Student: The target is a DUF1877 family protein from Corynebacterium.

Target sequence: MIIPIYIAFHADDYTHLNSAAASERHTAIKDSIENKSRPITDIDVAFEDTIEALAETLDPSTASGIVFGTADWDGEDLTDGMRITTPEQVTEYAAALESLDPDEFDDPDPIDTLTDFYTAARDRGDAVAVYFN

Starting binder: NEEEEEELSEEERLEKLRKIARFRLKFEIEALLVSVEEKRGEGVDKEEIRKEIKELVNKIYKKLDEEDLKKLREEYGGLWEELMEAYREYNQ

A model of the two together, with the target as the first chain:
Amino acid sequence: MIIPIYIAFHADDYTHLNSAAASERHTAIKDSIENKSRPITDIDVAFEDTIEALAETLDPSTASGIVFGTADWDGEDLTDGMRITTPEQVTEYAAALESLDPDEFDDPDPIDTLTDFYTAARDRGDAVAVYFN
Amino acid sequence: NEEEEEELSEEERLEKLRKIARFRLKFEIEALLVSVEEKRGEGVDKEEIRKEIKELVNKIYKKLDEEDLKKLREEYGGLWEELMEAYREYNQ
């Protein structure tokens, strides 16, 4: 099973990598996974159930952005294995997640994980990449 | 699957990513249809709604080859038919 990995990129790194070749973005992602050089998390196989739950409570667009990222960061190929959410959108997603009562969900753990990750990223001004690994 | 996926061939990995992309498109289609319904109720200009629908439909045809489109229709056929009905309605 391939699962989404969430990686927070400092704004300066994001700005550089956004204008760089896709191979540099891929290298940065692999470095983050292998060396834990950036804040990183996942919600394992729960992502499908989590997006369904978030879509019902928030809306499908916000749920999709939170779980899958907002824009392609891998190029125009069909894989879509690497996606990105801008610092501005991270702030919006953090606020949306904060508005939720996790006790009202059947499985609050993945939502708590995403809330902690997105709010911390917001507080640093980070972008968030989503890489399917 | 990540432990097991160390041994995935590139083709197997790409197929799994295509399936995930189709699942993501399900939510993009749902989001579009919710937006269209809301904008119709608010009296938003019909041309603006048409552009949004066309953009998503064009994106889907650009991202998915014929085989993937067939899989999308098999997996999410009701949702696909709603999208295409909206497309036909607003592109008249």

Tutor: All structures and effects of sequence changes here are inferred from computed predictions, not measured.

Student: On the binder's first helix, Phe23 touches target Glu48, Ile51 and Phe68; Phe27 touches target Ile51, Glu52, Ala55 and Pro60; and Glu30 meets that same proline. Is binding worse or better with Phe23→Leu + Phe27→Leu + Glu30→Asp?

Tutor: Worse, by prediction, so the starting design remains the incumbent, our best so far. Leu23 keeps only target Phe68, Leu27 shifts to target Ile51, Ser64 and Phe68, and Asp30 stays at the proline. Reduced coverage may be responsible, though no replacement is isolated.

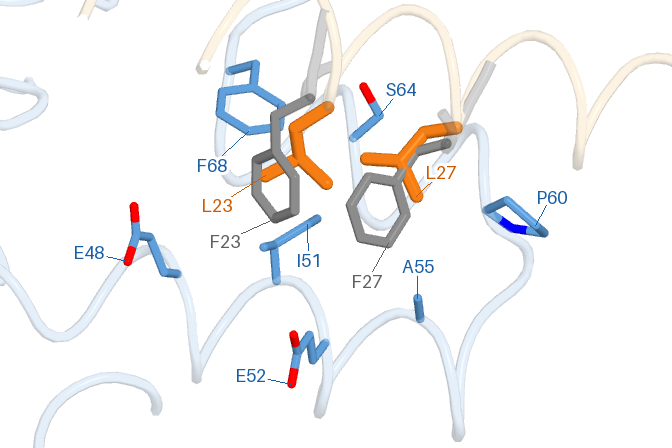
Phe27→Leu and Phe23→Leu near target Ile51 and Phe68, with old side chains gray, new ones orange and target residues blue. Each close-up shows one of several predicted models, with close polar atoms joined by dashes; the text counts only contacts that most of the models share.

Student: Binder Ile20, also in the first helix, nestles against target Ile2, Phe68 and Phe132. Is Ile20→Pro positive, negative or null for affinity?

Tutor: Negative, the prediction suggests. Pro20 keeps only target Ile2, and binder Arg13 loses its hydrogen bonds to the target. In this sequence, proline seems to unsettle the neighboring contacts.

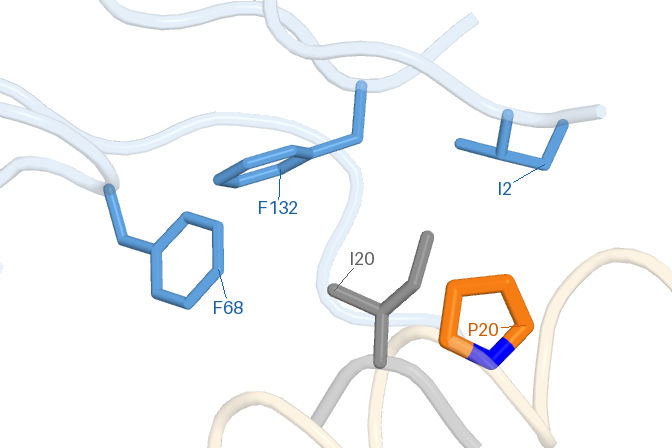
Ile20→Pro beside target Ile2, Phe68 and Phe132.

Student: Binder Asn1 has no steady contact, Arg18 grazes target Leu78, and Lys26 forms a salt bridge with target Glu52. How's binding affected by Asn1→Leu + Arg18→Tyr + Lys26→Glu?

Tutor: Negatively, as modelled. Tyr18 rests on target Leu78, but Glu26 has no partner. Reversing the charge near an acidic residue plausibly costs more than the tyrosine adds.

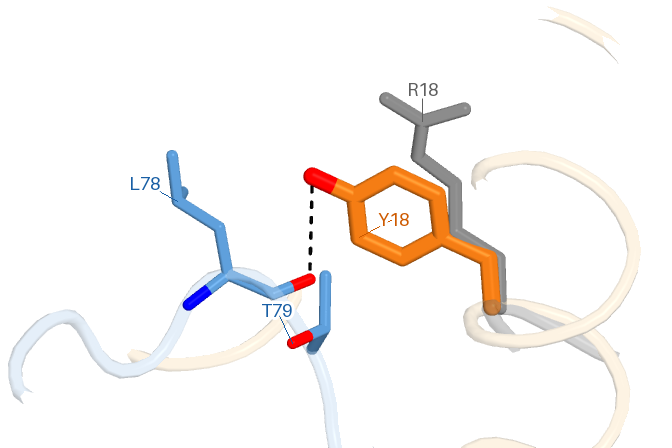
Arg18→Tyr beside target Leu78 and Thr79.

Student: Binder Leu14 brushes target Thr79, while Phe23 and Phe27 cover the target helix around Ile51. Is binding worse or better with Leu14→Glu + Phe23→Ala + Phe27→Leu?

Tutor: Predicted to be worse. Glu14 has no steady contact, Ala23 hardly reaches target Phe68, and Leu27 again abandons target Glu52, Ala55 and Pro60. The smaller side chains probably leave this surface underfilled.

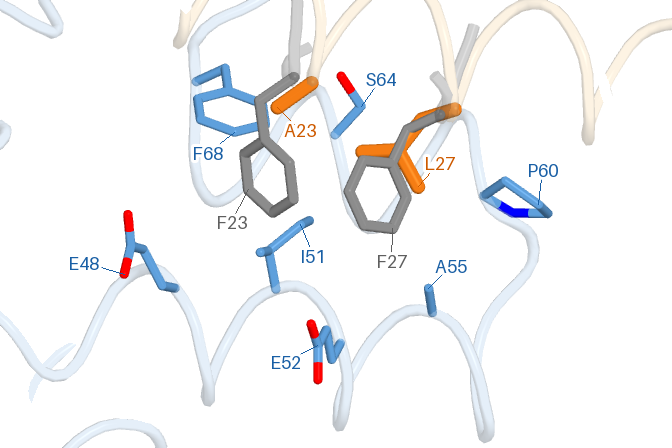
Phe27→Leu and Phe23→Ala near target Ile51, Pro60 and Phe68.

Student: Binder Glu5 sits in a loop without a partner, Leu14 skims target Thr79, and Phe27 spans target Ile51 to Pro60. How would you rate Glu5→Lys + Leu14→Tyr + Phe27→Ser?

Tutor: Negative for predicted affinity. Lys5 brushes target Met1 and Asn133, and Tyr14 leans on target Thr79, but Ser27 scarcely reaches target Ile51. Binder Lys26 loses its salt bridge too. A small polar group is probably a poor substitute for the ring.

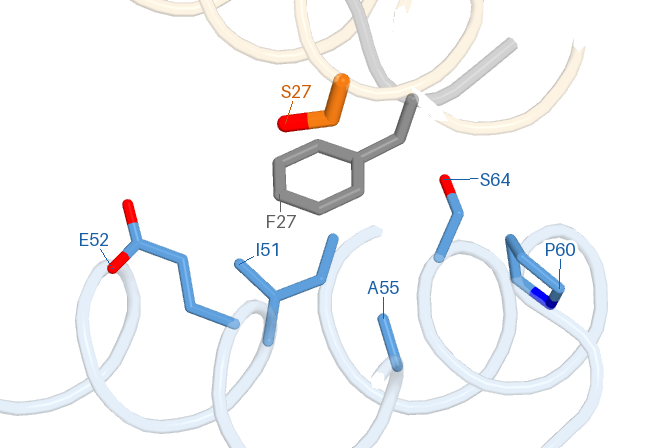
Phe27→Ser near target Ile51, Ala55 and Pro60.

Student: Binder Arg13 hydrogen-bonds to target Tyr131 and the Phe132 backbone. Lys63, on the binder's second helix, pairs with target Asp80, and Glu5 is free. How's binding affected by Glu5→Met + Arg13→Val + Lys63→Phe?

Tutor: Negatively, in the prediction. Met5 stays free, Val13 touches target Ile2, and Phe63 lies along target Glu76, Asp77 and Leu78. That packing apparently cannot repay the lost hydrogen bonds and salt bridge.

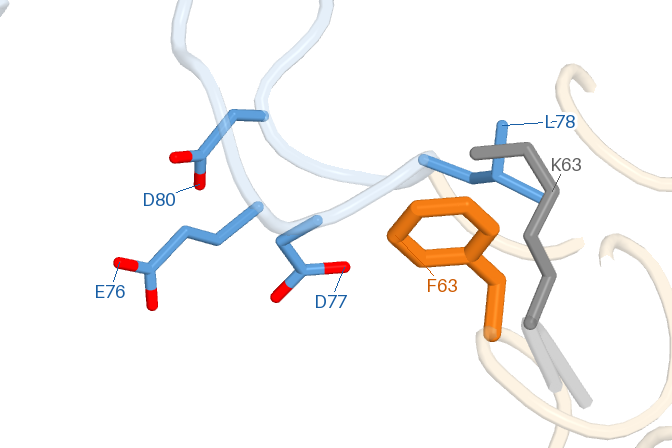
Lys63→Phe beside target Glu76, Asp77, Leu78 and Asp80.

Student: Binder Lys62 only grazes target Leu78. Is binding worse or better with Lys62→Ser?

Tutor: Neither; predicted binding is about the same, and the incumbent stays. Ser62 has no steady contact, which suggests that the glancing touch contributes little here.

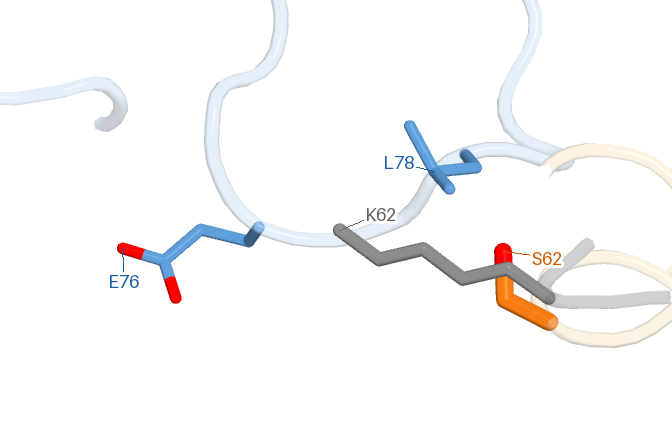
Lys62→Ser near target Glu76 and Leu78.

Student: Binder Ile20 meets target Ile2, Phe68 and Phe132. In the binder's loops, Glu5 is free and Leu64 skims target Leu78. Rate Glu5→Val + Ile20→Trp + Leu64→Tyr for affinity.

Tutor: Most likely negative, as computed. Val5 stays free and Tyr64 settles against target Leu78. Trp20 keeps target Phe132 but trades Ile2 and Phe68 for Phe47 and Glu48, so it may be too bulky for the original niche.

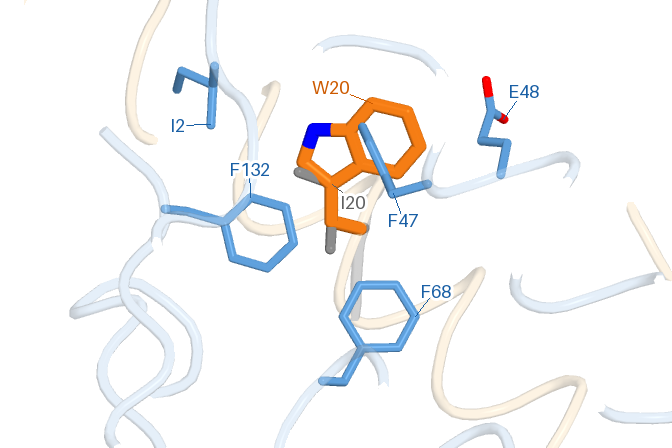
Ile20→Trp among target Ile2, Phe47, Phe68 and Phe132.

Student: Binder Arg24 lies against target Phe68 and the like-charged Arg83. Both it and binder Lys63 pair with target Asp80, while Asn1 is free. How's binding affected by Asn1→Glu + Arg24→Ser + Lys63→Tyr?

Tutor: Very negatively, by prediction. Glu1 stays free, Ser24 hydrogen-bonds to target Ser64 and Arg83, and Tyr63 to target Asp72. However, the salt bridges to target Asp80 and Glu52 all vanish, which may outweigh those gains.

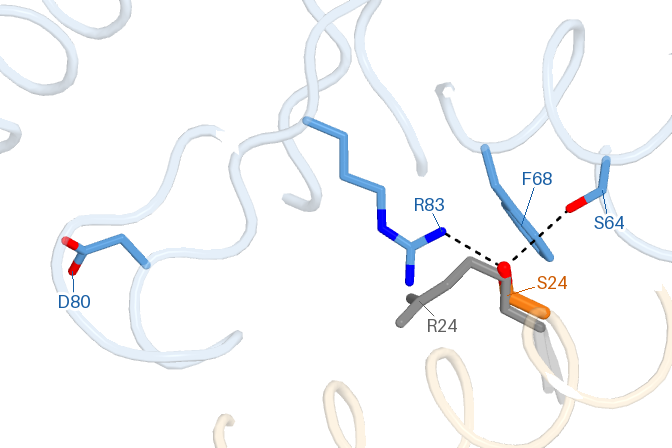
Arg24→Ser near target Ser64, Phe68, Asp80 and Arg83.

Student: Binder Ile20 and Phe27 cover hydrophobic patches around target Phe132 and Ile51, and Lys62 brushes target Leu78. Is binding worse or better with Ile20→Ala + Phe27→Gln + Lys62→Ser?

Tutor: Far worse, as modelled, and the binder cannot be placed reliably enough to describe contacts. Since Lys62→Ser alone is about neutral, the likely cause is losing one or both large hydrophobic side chains.

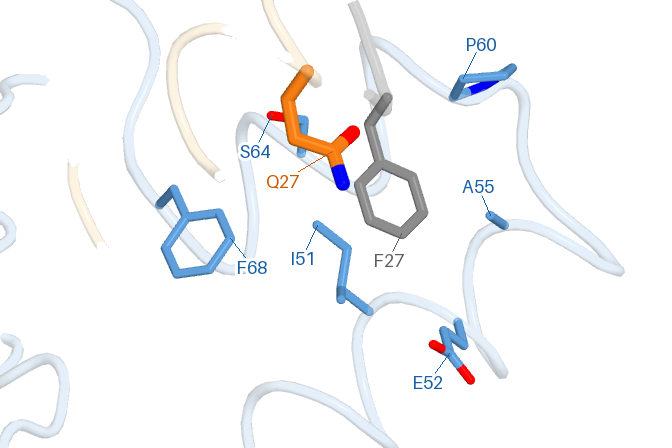
Phe27→Gln with target Ile51, Ala55 and Pro60.

Student: Binder Leu14 skims target Thr79, Phe23 touches target Glu48, Ile51 and Phe68, and Glu30 meets target Pro60. Is Leu14→Lys + Phe23→Leu + Glu30→Met positive, negative or null?

Tutor: Positive for predicted affinity, and this mutant becomes the incumbent. Lys14 has no steady contact, Leu23 keeps target Glu48 and Phe68, and Met30 rests on target Pro60. Methionine may suit that nonpolar ring better than a carboxylate does.

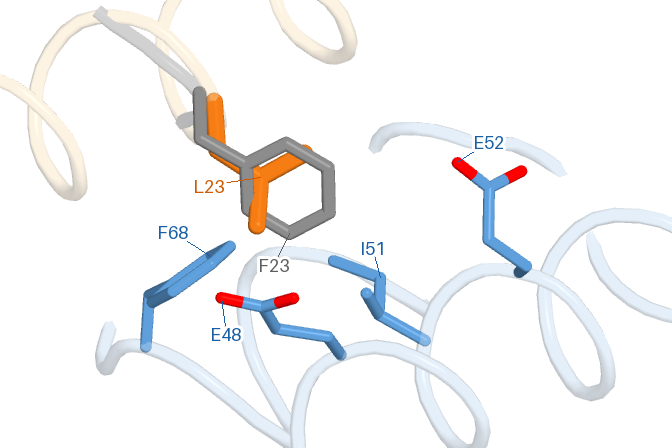
Phe23→Leu near target Glu48, Ile51 and Phe68.

Student: Binder Ile20 now touches target Ile2, Phe47, Phe68 and Phe132, Arg24 still pairs with target Asp80, and Glu55 is free on the second helix. How's binding affected by Ile20→Pro + Arg24→Gln + Glu55→Lys?

Tutor: It isn't, really, in the prediction, so the incumbent stays. Pro20 keeps target Phe132, Gln24 touches target Phe68 and Arg83, and Lys55 is free. Both bridges to target Asp80 go, perhaps offset by binder Arg13 bonding to its backbone and binder Lys19 pairing with target Glu48.

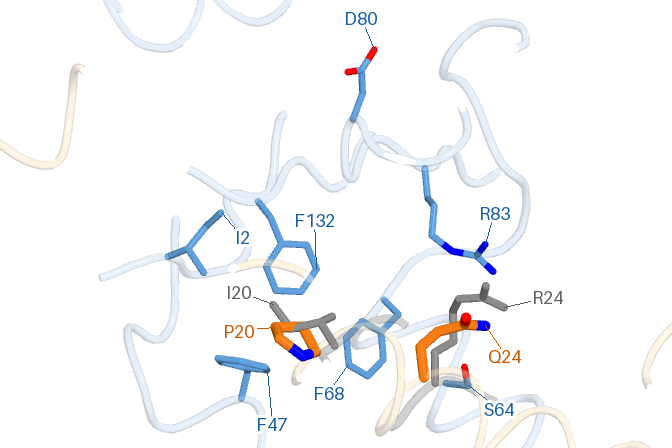
Arg24→Gln and Ile20→Pro near target Phe68, Asp80, Arg83 and Phe132.

Student: Binder Met30 rests on target Pro60. Is binding worse or better with Met30→Glu?

Tutor: Worse, as computed. Glu30 still reaches the proline, but binder Leu23 loses target Glu48 and binder Phe27 loses target Glu52. This reversal isolates methionine's benefit, plausibly a better nonpolar fit that steadies its neighbors.

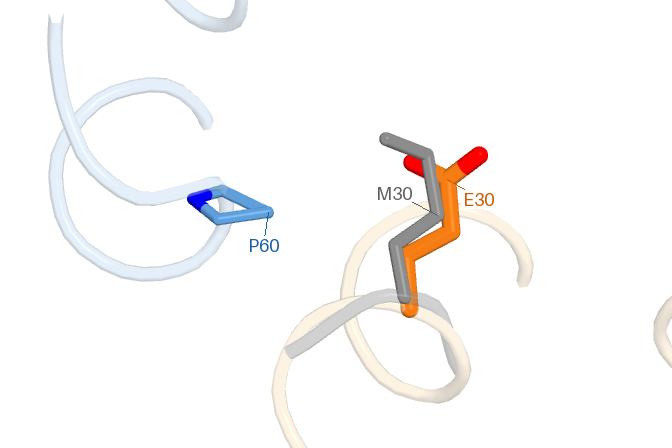
Met30→Glu beside target Pro60.

Student: The incumbent's Ile20 sits among target Ile2, Phe47, Phe68 and Phe132. Rate Ile20→Pro alone in this background.

Tutor: Positive for predicted affinity, making a new incumbent. Pro20 touches target Phe47 and Phe132, binder Arg13 adds a bond to the target Gly81 backbone, and binder Lys19 pairs with target Glu48. Proline may adjust how the helix sits. It hurts the starting design, so its value depends on the replacements adopted since.

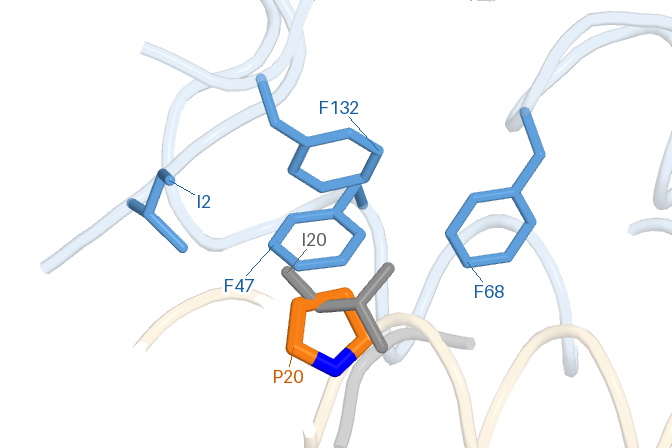
Ile20→Pro among target Ile2, Phe47, Phe68 and Phe132.

Student: Binder Arg13 bonds to target Gly81, Tyr131 and Phe132; Leu17 touches target Ile2, Gly81 and Phe132; and Lys63 holds target Leu78 and Asp80. How's binding affected by Arg13→Val + Leu17→Phe + Lys63→Thr?

Tutor: Very negatively, as modelled. Val13 has no steady contact, Phe17 keeps only target Ile2, and Thr63 just grazes target Leu78. The short side chains at 13 and 63 probably cannot sustain the polar network.

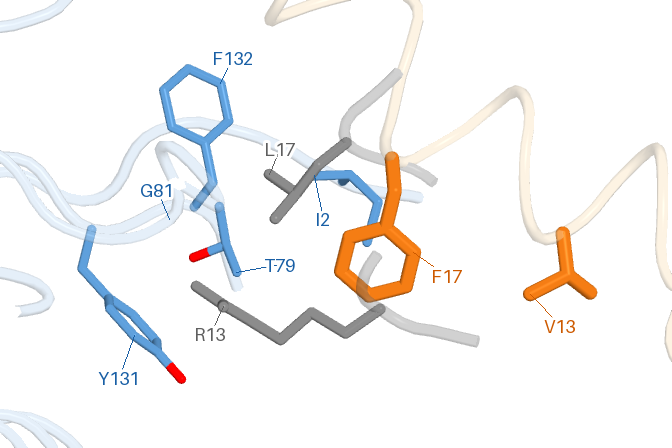
Leu17→Phe and Arg13→Val near target Ile2, Gly81, Tyr131 and Phe132.

Student: Binder Glu2 is a free loop residue, Lys26 pairs with target Glu52, and Lys62 now leans on target Leu78. Is binding worse or better with Glu2→Arg + Lys26→Phe + Lys62→Arg?

Tutor: Predicted to be far worse. Arg2 and Phe26 find no partner, and Arg62 only brushes target Glu76. Binder Arg13 also loses target Gly81 and Tyr131. The missing salt bridge probably contributes, as it may with Lys26→Glu.

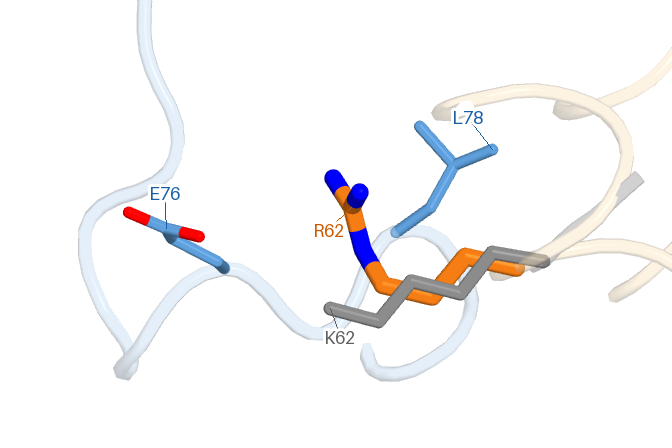
Lys62→Arg near target Glu76 and Leu78.

Student: Binder Arg24 contacts target Phe68, Asp80 and Arg83. On the second helix, Lys59 is free and Lys62 touches target Leu78. Rate Arg24→Lys + Lys59→Arg + Lys62→Glu.

Tutor: Strongly negative for computed affinity. Lys24 loses the bridge to target Asp80 yet stays near target Arg83, probably leaving repulsion without compensation. Arg59 and Glu62 make no steady contact, and binder Arg13 again loses target Gly81 and Tyr131, so the blame may be shared.

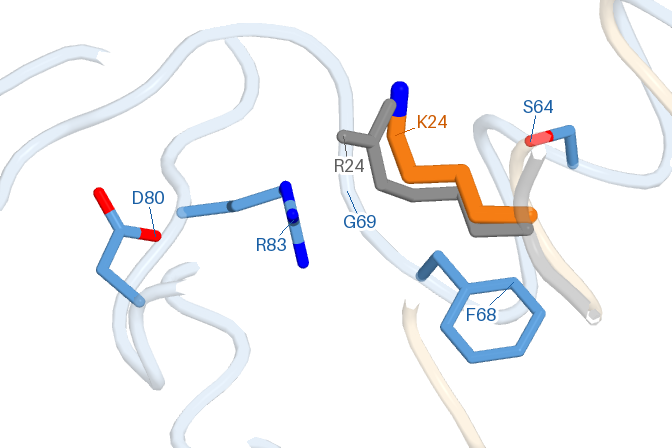
Arg24→Lys near target Phe68, Asp80 and Arg83.

Student: Binder Arg24 pairs with target Asp80 close to target Arg83, while Lys51 and Lys59 on the second helix lack partners. How's binding affected by Arg24→Leu + Lys51→Glu + Lys59→Tyr?

Tutor: Positively, by prediction, and this mutant becomes the incumbent. Leu24 fits against target Phe68 and Arg83, Tyr59 hydrogen-bonds to target Asp72 and Arg83, and Glu51 is free. Binder Glu28 gains a bond to target Ser64. Relieved repulsion and new bonds plausibly outweigh losing both bridges to target Asp80, though no single replacement can take the credit.

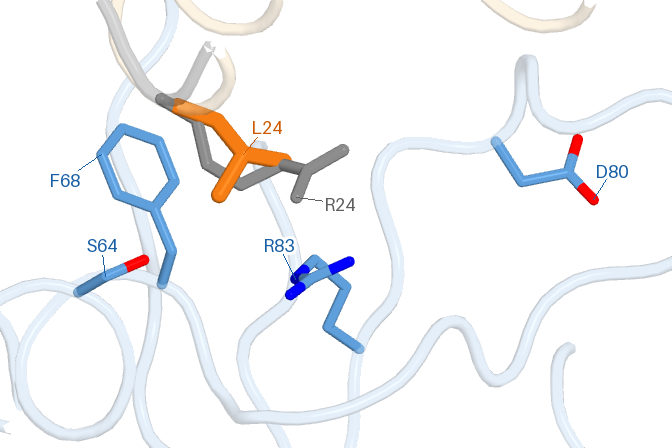
Arg24→Leu near target Ser64, Phe68, Asp80 and Arg83.

Student: Which design is best overall?

Tutor: That incumbent, which is predicted to bind far better than the start, with a confidently modelled interface. It carries Leu14→Lys + Ile20→Pro + Phe23→Leu + Arg24→Leu + Glu30→Met + Lys51→Glu + Lys59→Tyr.

Final binder: NEEEEEELSEEERKEKLRKPARLLLKFEIMALLVSVEEKRGEGVDKEEIREEIKELVNYIYKKLDEEDLKKLREEYGGLWEELMEAYREYNQ

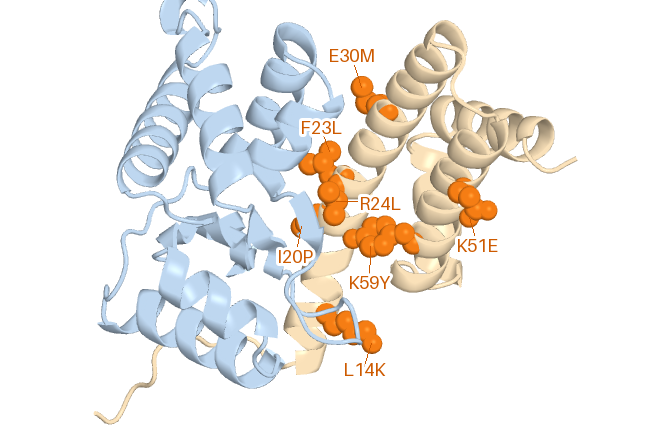
The final complex, with the target pale blue, the binder pale orange and side chains that differ from the start as orange spheres.

Student: What does this target want from a binder?

Tutor: The predictions favor a first helix with a nonpolar face: Leu17 and Pro20 against target Phe132, Leu23 and Leu24 against target Phe68, Phe27 across target Ile51, Ala55 and Pro60, and Met30 on that same proline. Methionine's advantage over glutamate is isolated, whereas Pro20 helps only in a suitable background.

They also favor polar anchors around that face: Arg13 reaching target Tyr131 and the backbone at Asp80 and Phe132, and Lys19 and Lys26 pairing with target Glu48 and Glu52. From the second helix, Tyr59 bonds to target Asp72 and Arg83, while Lys62 and Lys63 hold target Leu78.

They disfavor shrinking binder Phe27, putting tryptophan at 20, removing the long basic side chains at 13 or 26, and leaving an unpaired positive charge beside target Arg83, although each of these warnings comes from mutants with several replacements.